# Fitting a nanobody to a DUF7684 domain

A binder at this site on a DUF7684 domain-containing protein from Pseudomonadota faces several kinds of chemistry at once: an acidic helix, a strand with backbone groups available for hydrogen bonding, and loops that mix charged and nonpolar side chains. Covering polar groups strips them of water, a cost that new interactions must repay. All judgments of binding here rest on computed structures and scores, not on laboratory measurements.

Target sequence: MRYAHICLLNVFMKIEYLNIKPNAENLSVLSSEPFRAIVVVEEPVSPEWRHNLSRSLVKAGCLYMMAWGIEASSWDDSVDHANLEAFSYGDIPKEKCVMTTWHDNEPLEAVFTYSKRLAHHPVLDLEKTVIVHIASTSKESDYLSMYIDI

Starting nanobody: QVQLVESGGSLVQPGGSLRLSCAASGRISSSNAMGWFRQAPGKEREFVAAIRGFGRITNYADSAKGRFTLSRDNTKNTVYLQMNSLKPDDTAVYYCAASNSHSVPNWDEFYDYWGQGTQVTVSS

The two are predicted to dock like this:
């Protein structure tokens, strides 16, 4: 009976999970292709650390960021700002424009649904999604299963 | 479904003022990005102004800066474009647009919903 096929579904959908401890040193987000980021914030962080991670996400090729959790609207603002900053607050080429949302008063499952159904980039097909989980404790299996089952 | 209903387009003399309104319904709320684009005869549609972040952030095209003011009434889910010092070059159909996203660039491809447009004519 058992079924442990989460990895197979992730390969077709290209869903990844990254746990980052709040205020962790040596942030490094790397991707060989453009991606969606679902930033799940379970613990508060300093504004400076939030800005640094936002810059890393944009530099790594994030083109759609959905924020959920603590200070979600501030994460939305930080990524929007990081995108503008990367182009010296001038014109941003269409293929480098980052779209953002923040989600209050709704369950994380609704954000995962939004990611699958509405988080489209008009210029590039985003085949990869990364759950960026900001918490002291990993929830990789739970979050990957939730994303796949939606 | 989402509906965007523009109003306020009219004929005015150069130097005059107009106020355009766009009422949004459906899943578009005060947190969604909304904006105005315009299309003059024989020209491509161009960005005019956008507002997001519950009215905290507004962006203007160079042609609109200093003359146009975009505002939002979050209780009515309505955005307003106050246009002052109008010029013949401002003659166009003005379109309201909205995005499922809360922060979007000023390119029309990034807006998901569009109104039918309202005509602004500045006679010279």
């Amino acid at each position: 009976m058992r079924y442990a096929h989460i990895c197979l579904l992730n390969v077709f959908m290209k869903i990844e999970y990254l746990n980052i401890k709040p205020n962790a040193e040596n942030l490094s987000v790397l991707s060989s292709e453009p991606f969606r980021a679902i930033v799940v914030v379970e613990e508060p962080v300093s504004p400076e650390w939030r800005h640094n991670l936002s810059r890393s996400l944009v530099k790594a090729g994030c083109l759609y960021m959905m924020a959920w959790g603590i200070e979600a609207s501030s994460w939305d603002d930080s990524v929007d700002h990081a995108n503008l900053e990367a182009f010296s607050y001038g014109d941003i080429p269409k293929e480098k424009c980052v779209m953002t949302t923040w989600h209050d008063n709704e369950p994380l499952e609704a954000v995962f649904t939004y990611s699958k159904r509405l988080a489209h980039h008009p210029v590039l097909d985003l085949e990869k999604t990364v759950i960026v989980h900001i918490a002291s404790t990993s929830k990789e299996s739970d979050y990957l299963s939730m994303y796949i089952d939606i | 479904q989402v509906q965007l209903v523009e109003s306020g387009g009219s004929l005015v003399q150069p130097g005059g003022s107009l106020r355009l309104s766009c009422a949004a319904s459906g899943r578009i709320s005060s947190s969604n990005a909304m904006g105005w684009f315009r299309q003059a005869p024989g020209k491509e549609r161009e960005f005019v102004a956008a507002i997001r972040g519950f009215g905290r952030i507004t962006n203007y095209a160079d042609s609109a800066k200093g003359r146009f003011t975009l505002s939002r009434d979050n209780t009515k889910n309505t955005v307003y474009l106050q246009m002052n010092s109008l010029k013949p070059d401002d003659t166009a159909v003005y379109y309201c647009a909205a995005s499922n996203s809360h922060s979007v660039p000023n390119w029309d491809e990034f807006y998901d919903y569009w109104g039918q447009g309202t005509q602004v004519t500045v006679s010279s």

Residues are numbered sequentially along each chain, without an antibody numbering scheme. Of the nanobody's binding loops, CDR1 touches target Trp102, CDR2 faces the helix bearing target Asp76, Asp77 and Asp80, and CDR3 follows the strand around target Thr100 and reaches the neighbouring loops. Each trial mutates the working design, the best so far, and is compared with it.

## The strand and the acidic helix

Trial 1 combines His102Val and Ser103Lys in CDR3, and the variant ranks far lower. In the starting design, both binder residues pair their backbones with target Thr100. His102 also lies against target Thr101 and Trp102, and Ser103 hydrogen-bonds to target Asp80. The variant cannot be placed reliably on the target, and the effects of the two mutations cannot be separated.

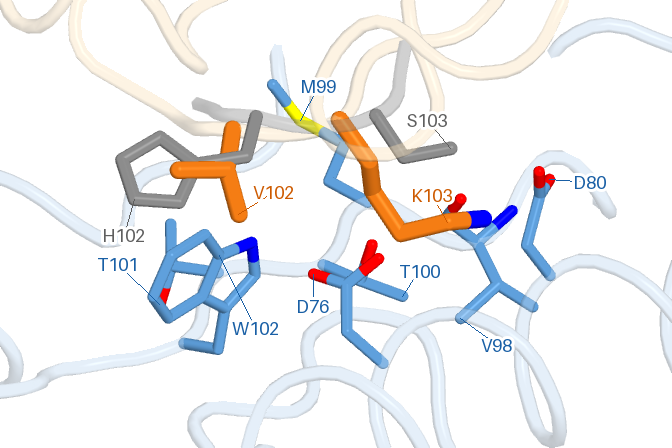
His102Val and Ser103Lys laid onto the earlier pose near target Asp80, Thr100 and Trp102, with old side chains gray, new ones orange and target residues blue. These views use one predicted model apiece and draw its polar contacts as dashes; the text goes by what most predictions agree on, which may be fewer bonds.

In trial 2, Arg52Trp in CDR2 gives a far poorer predicted binder. Arg52 forms a salt bridge with target Asp80, whereas the tryptophan variant has no dependable binding geometry. A bulky, neutral ring probably suits this acidic surface badly. The starting design stays.

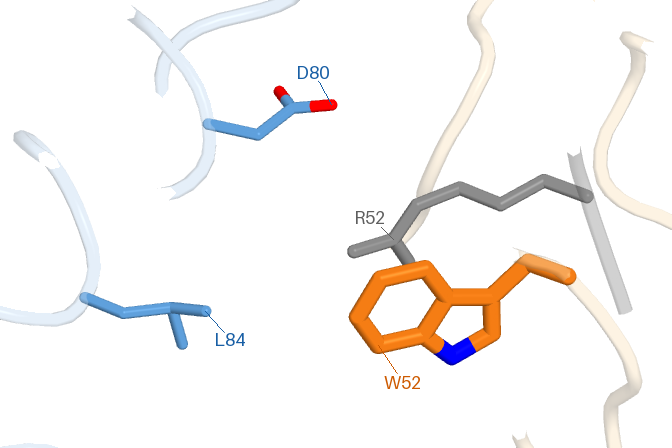
Arg52Trp beside target Asp80 and Leu84.

Trial 3 makes Arg52Lys, which ranks far higher. Where arginine pairs only with target Asp80, lysine forms salt bridges with Asp76, Asp77 and Asp80. The charge is unchanged, so the compact ammonium group may simply fit among the carboxylates better than the broad guanidinium does. Other contacts shift too: binder Asn59 meets target Leu84, and Phe54 leaves target Trp102. Lys52 enters the working design.

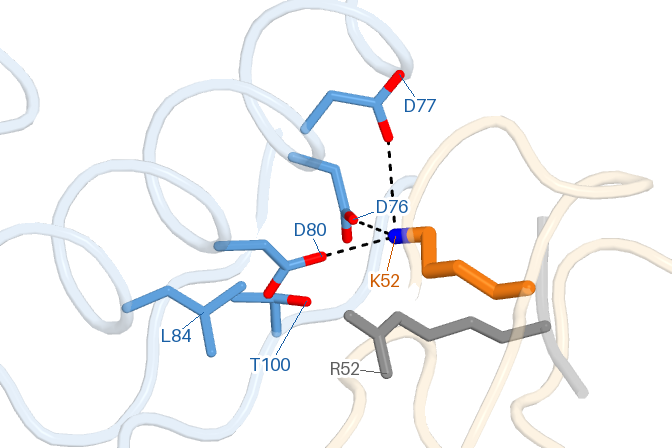
Arg52Lys with target Asp76, Asp77 and Asp80.

Trial 4 pairs Ile57His in CDR2 with Asn106Phe in CDR3 and is far inferior by the score. In the working design, Ile57 rests against target Asp77, Asp80 and His81, while Asn106 touches target Ile92 and hydrogen-bonds to its backbone. Neither replacement keeps a consistent contact. Either loss could explain the result, and both mutations are dropped.

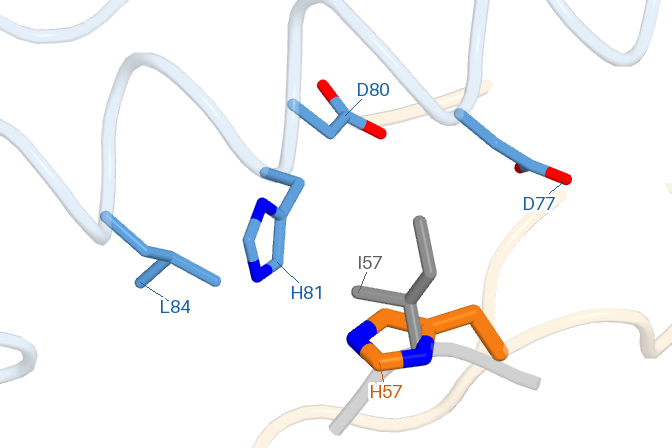
Ile57His near target Asp77, Asp80 and His81.

Ile57Arg, in trial 5, yields a better predicted binder. The isoleucine's packing on the helix gives way to a salt bridge with target Asp80 and contact with target Leu84. Arginine seems to suit this spot because it offers both a charged tip and a long aliphatic stem. Binder Phe54 also returns to target Trp102, and the backbone of Asn100 bonds to target Tyr114. The working design now carries Lys52 and Arg57.

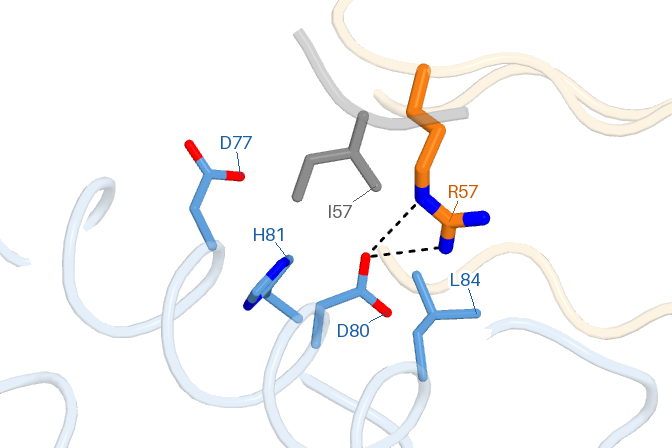
Ile57Arg with target Asp77, Asp80, His81 and Leu84.

Trial 6 introduces Lys52His and ranks lower. The lysine's salt bridges to the target aspartates are replaced by a glancing contact with Asp80. Histidine is shorter and mostly uncharged at neutral pH, which probably explains the loss. New contacts from binder Arg27 and Asn100 to target Leu118 do not make up for it.

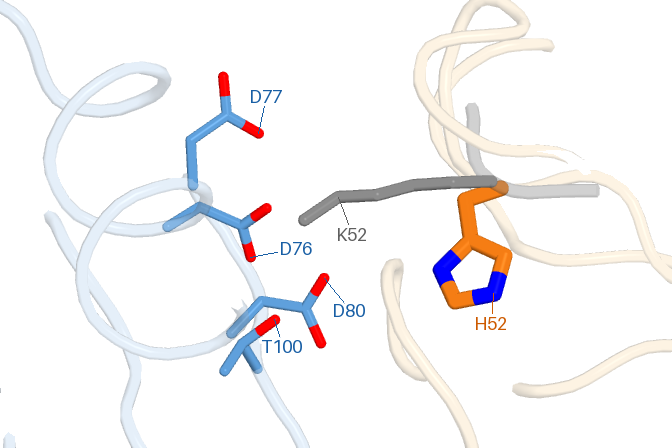
Lys52His beside target Asp76, Asp77 and Asp80.

With Arg27His in CDR1 and Arg56Tyr in CDR2, trial 7 is far inferior by the score. Arg27 only grazes target Leu118, but Arg56 forms salt bridges with target Asp76 and Asp77. Neither new residue holds a contact. Lost charge at the helix is the likelier cause, although the trial does not isolate it.

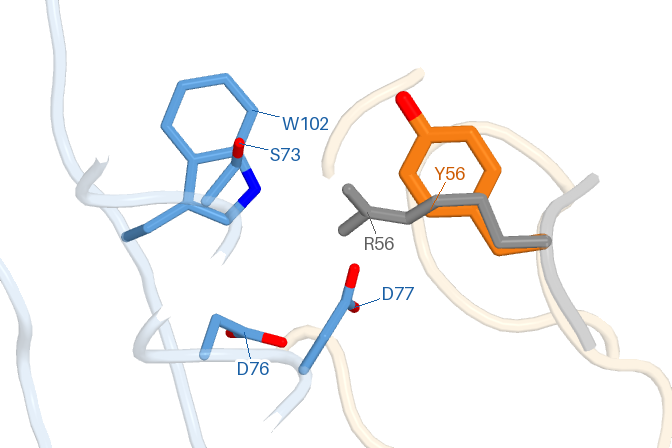
Arg56Tyr near target Ser73, Asp76, Asp77 and Trp102.

## The surface beneath CDR3

Trial 8, Glu109Arg, produces a far poorer predicted binder. Glu109 lies against target Lys94 and Pro122 and forms a salt bridge with the lysine. With arginine, no trustworthy complex emerges. The charge reversal plausibly turns attraction into repulsion, since this part of the target, unlike the helix, presents a positive charge.

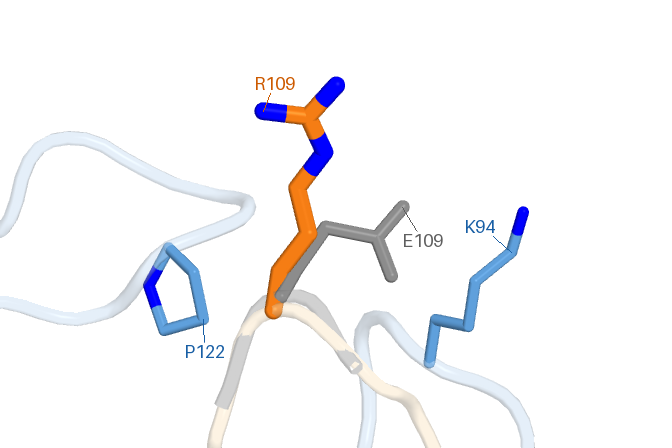
Glu109Arg with target Lys94 and Pro122.

Ser99Phe and His102Leu together rank far lower in trial 9. Binder Ser99 only brushes target Met99, whereas His102 pairs with the backbone of target Thr100, packs along the strand and hydrogen-bonds to target Trp102. The variant's placement is uncertain. Leucine cannot make histidine's side-chain hydrogen bonds, and phenylalanine may crowd the loop, so either could be responsible.

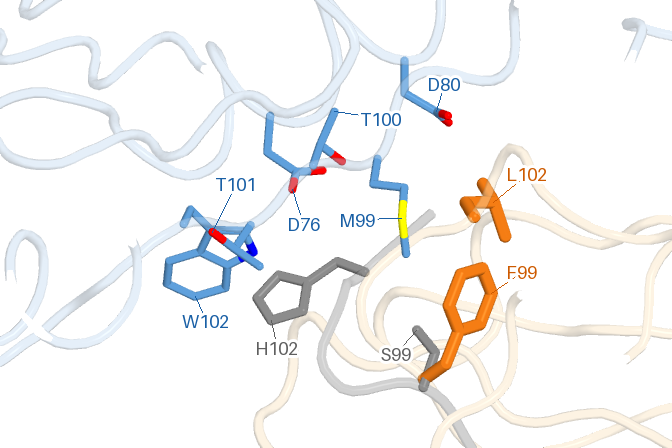
Ser99Phe and His102Leu laid onto the earlier pose near target Met99, Thr100, Thr101 and Trp102.

In trial 10, Ser103Asp is far inferior by the score. In the working design, Ser103 hydrogen-bonds to the backbones of target Val98 and Thr100 and to the threonine side chain. The aspartate variant settles into no reliable pose, perhaps because its carboxylate would sit close to target Asp80.

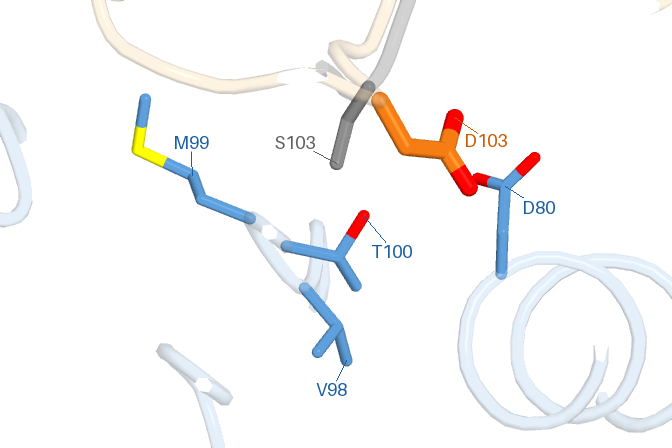
Ser103Asp laid onto the earlier pose near target Asp80, Val98 and Thr100.

Trial 11 makes Ser103Gly, which also ranks far lower. The serine's hydrogen bonds give way to faint contact with target Asp80 and Thr100. Elsewhere, binder Arg57 leaves target Leu84 and Asn100 loses its bond to target Tyr114. Glycine adds neither charge nor bulk, which suggests that the missing hydroxyl or a more flexible backbone is the problem.

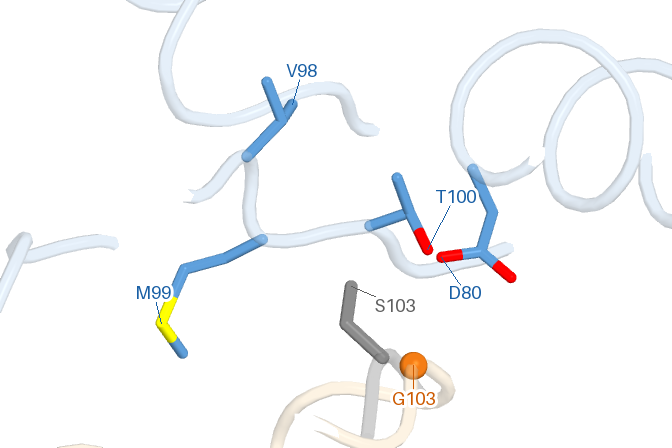
Ser103Gly with target Asp80, Val98, Met99 and Thr100.

## CDR2 and CDR3 between helix and strand

Lys52Gln, in trial 12, gives a far poorer predicted binder. Glutamine makes no lasting contact where lysine bridges target Asp76, Asp77 and Asp80. Taken with the tryptophan, histidine and arginine results, this suggests that position 52 needs both a positive charge and a suitable shape. Polarity alone appears insufficient, and Lys52 stays.

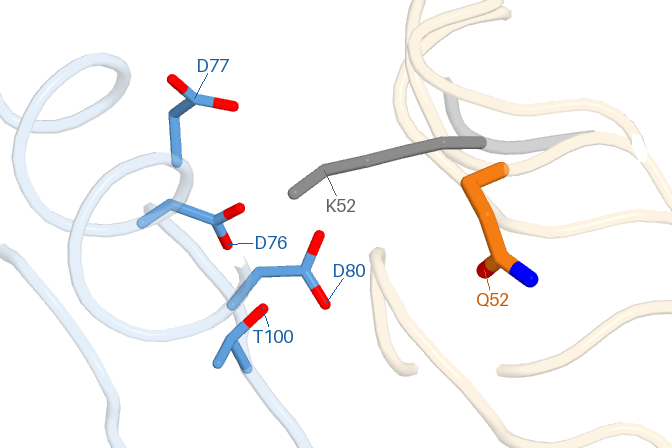
Lys52Gln beside target Asp76, Asp77 and Asp80.

Trial 13 combines Phe54Asn in CDR2 with Ser101Ala in CDR3 and is superior by the score. Asn54 keeps the phenylalanine's contact with target Trp102 and adds a hydrogen bond to target Asp77. Ala101 sits against target Met99 as the serine does, while nearby Ser103 gains contact with that methionine and backbone pairing with target Thr100. The new polar contact or a better-seated CDR3 could account for the gain, so neither mutation takes sole credit. Both join the working design.

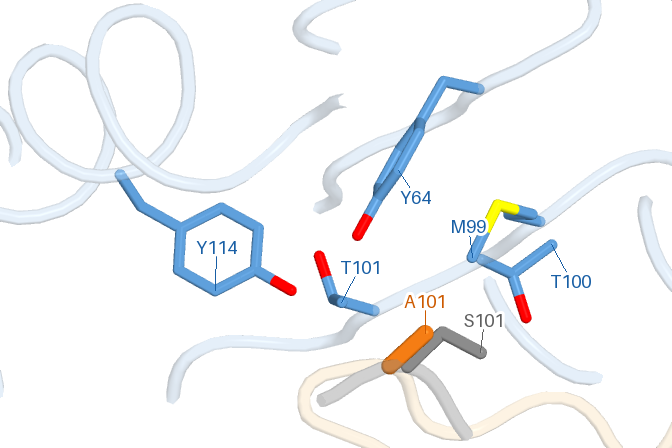
Ser101Ala among target Tyr64, Met99, Thr100 and Tyr114.

In trial 14, Ser103Asn ranks about level with the working design. Asparagine retains the serine's backbone pairing with target Thr100, hydrogen-bonds to target Asp76 and Thr100, and rests against Asp80 instead of Met99. Binder Lys52, however, loses its salt bridges, while Arg56 gains one with target Asp76. The gains and losses appear to cancel, and serine is kept.

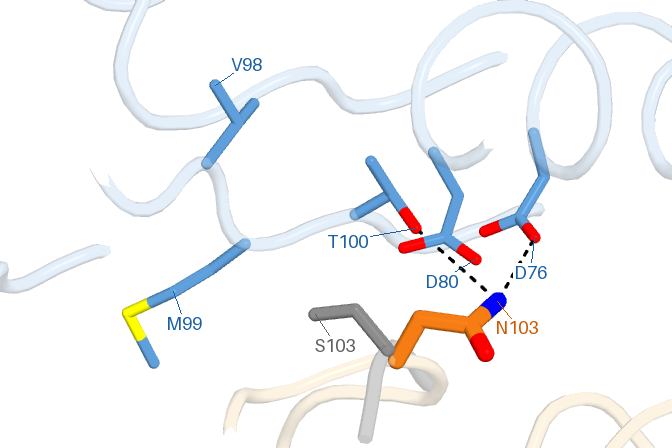
Ser103Asn with target Asp76, Asp80, Met99 and Thr100.

Trial 15 brings Arg56Leu and Arg57Ser into CDR2, and the result is a poorer predicted binder. Salt bridges from Arg56 to target Asp77 and from Arg57 to target Asp80 disappear, as does the contact with target Leu84. Neither replacement engages the target steadily. This fits a preference for positive charge opposite the helix, without showing which arginine matters more.

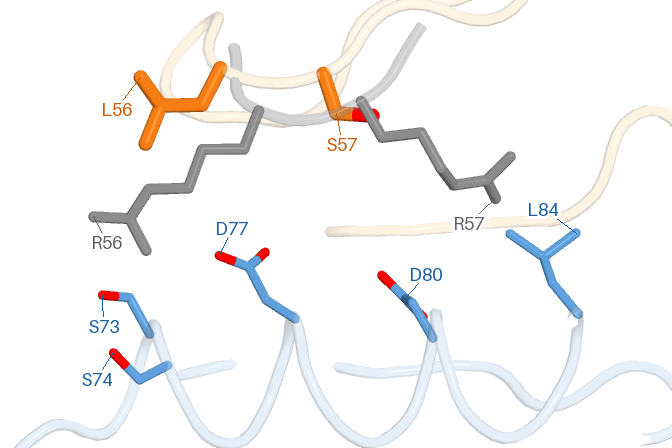
Arg56Leu and Arg57Ser near target Asp77, Asp80 and Leu84.

## The patch around target Cys97 and Met99

Trial 16, with Ser31Leu in CDR1 and Phe110Trp in CDR3, ranks far lower. Leu31 touches target Trp102 just as serine does. Phe110 nestles among target Lys94, Cys97, Met99, His121 and Pro122, but tryptophan reaches only Cys97, Val98 and Met99. The salt bridge from binder Arg57 is also lost, along with hydrogen bonds from Asn100 and His102. The larger ring may displace the binder, though a contribution from Leu31 cannot be excluded.

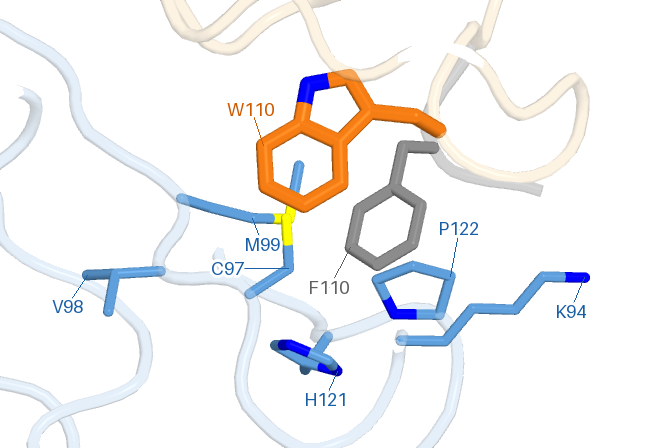
Phe110Trp among target Lys94, Cys97, Met99, His121 and Pro122.

Pro105Phe in CDR3 leaves the score essentially unchanged in trial 17. Proline just skims target Cys97, whereas phenylalanine lies across Cys97, Val98 and Met99. Meanwhile, binder Ser103 loses contact with target Met99, and Trp107 loses its hydrogen bond to the backbone of target Ile92. These losses may offset the added packing, and proline remains.

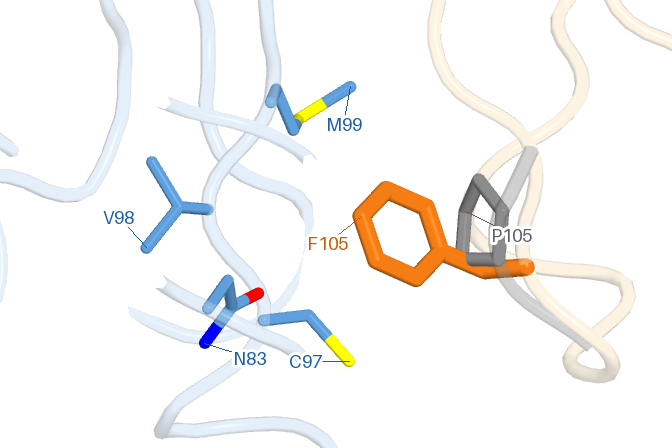
Pro105Phe with target Asn83, Cys97, Val98 and Met99.

## The interface as a whole

The best design overall is that of trial 13, carrying Arg52Lys, Phe54Asn, Ile57Arg and Ser101Ala. It ranks far higher than the starting nanobody, and its interface is predicted with confidence.

Final nanobody: QVQLVESGGSLVQPGGSLRLSCAASGRISSSNAMGWFRQAPGKEREFVAAIKGNGRRTNYADSAKGRFTLSRDNTKNTVYLQMNSLKPDDTAVYYCAASNAHSVPNWDEFYDYWGQGTQVTVSS

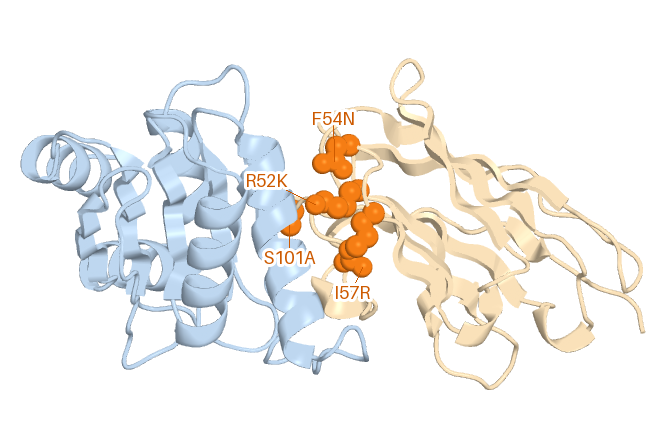
The final complex, with the target pale blue, the binder pale orange and the side chains that differ from the start as orange spheres.

Opposite the target's acidic helix, the predictions favor a positively charged CDR2, with lysine at binder position 52 and arginines at 56 and 57. Asn54, which links target Asp77 and Trp102, is favored together with a small Ala101 against target Met99.

Along the strand, they favor keeping binder His102 and a compact, neutral, hydrogen-bonding residue at 103, either serine or asparagine, with both positions pairing with the backbone of target Thr100. At the target's loops, they favor an acidic Glu109 opposite target Lys94. The aromatic Trp107 and Phe110 supply packing there, although the first is never mutated and the second never alone.

The predictions argue against neutral residues at binder position 52, removing the arginines at 56 and 57, aspartate or glycine at 103, and charge reversal at 109. Added aromatic bulk brings no predicted gain wherever it is tried. This target appears to want charges matched to each local patch, on side chains that leave the backbone pairing of CDR3 intact.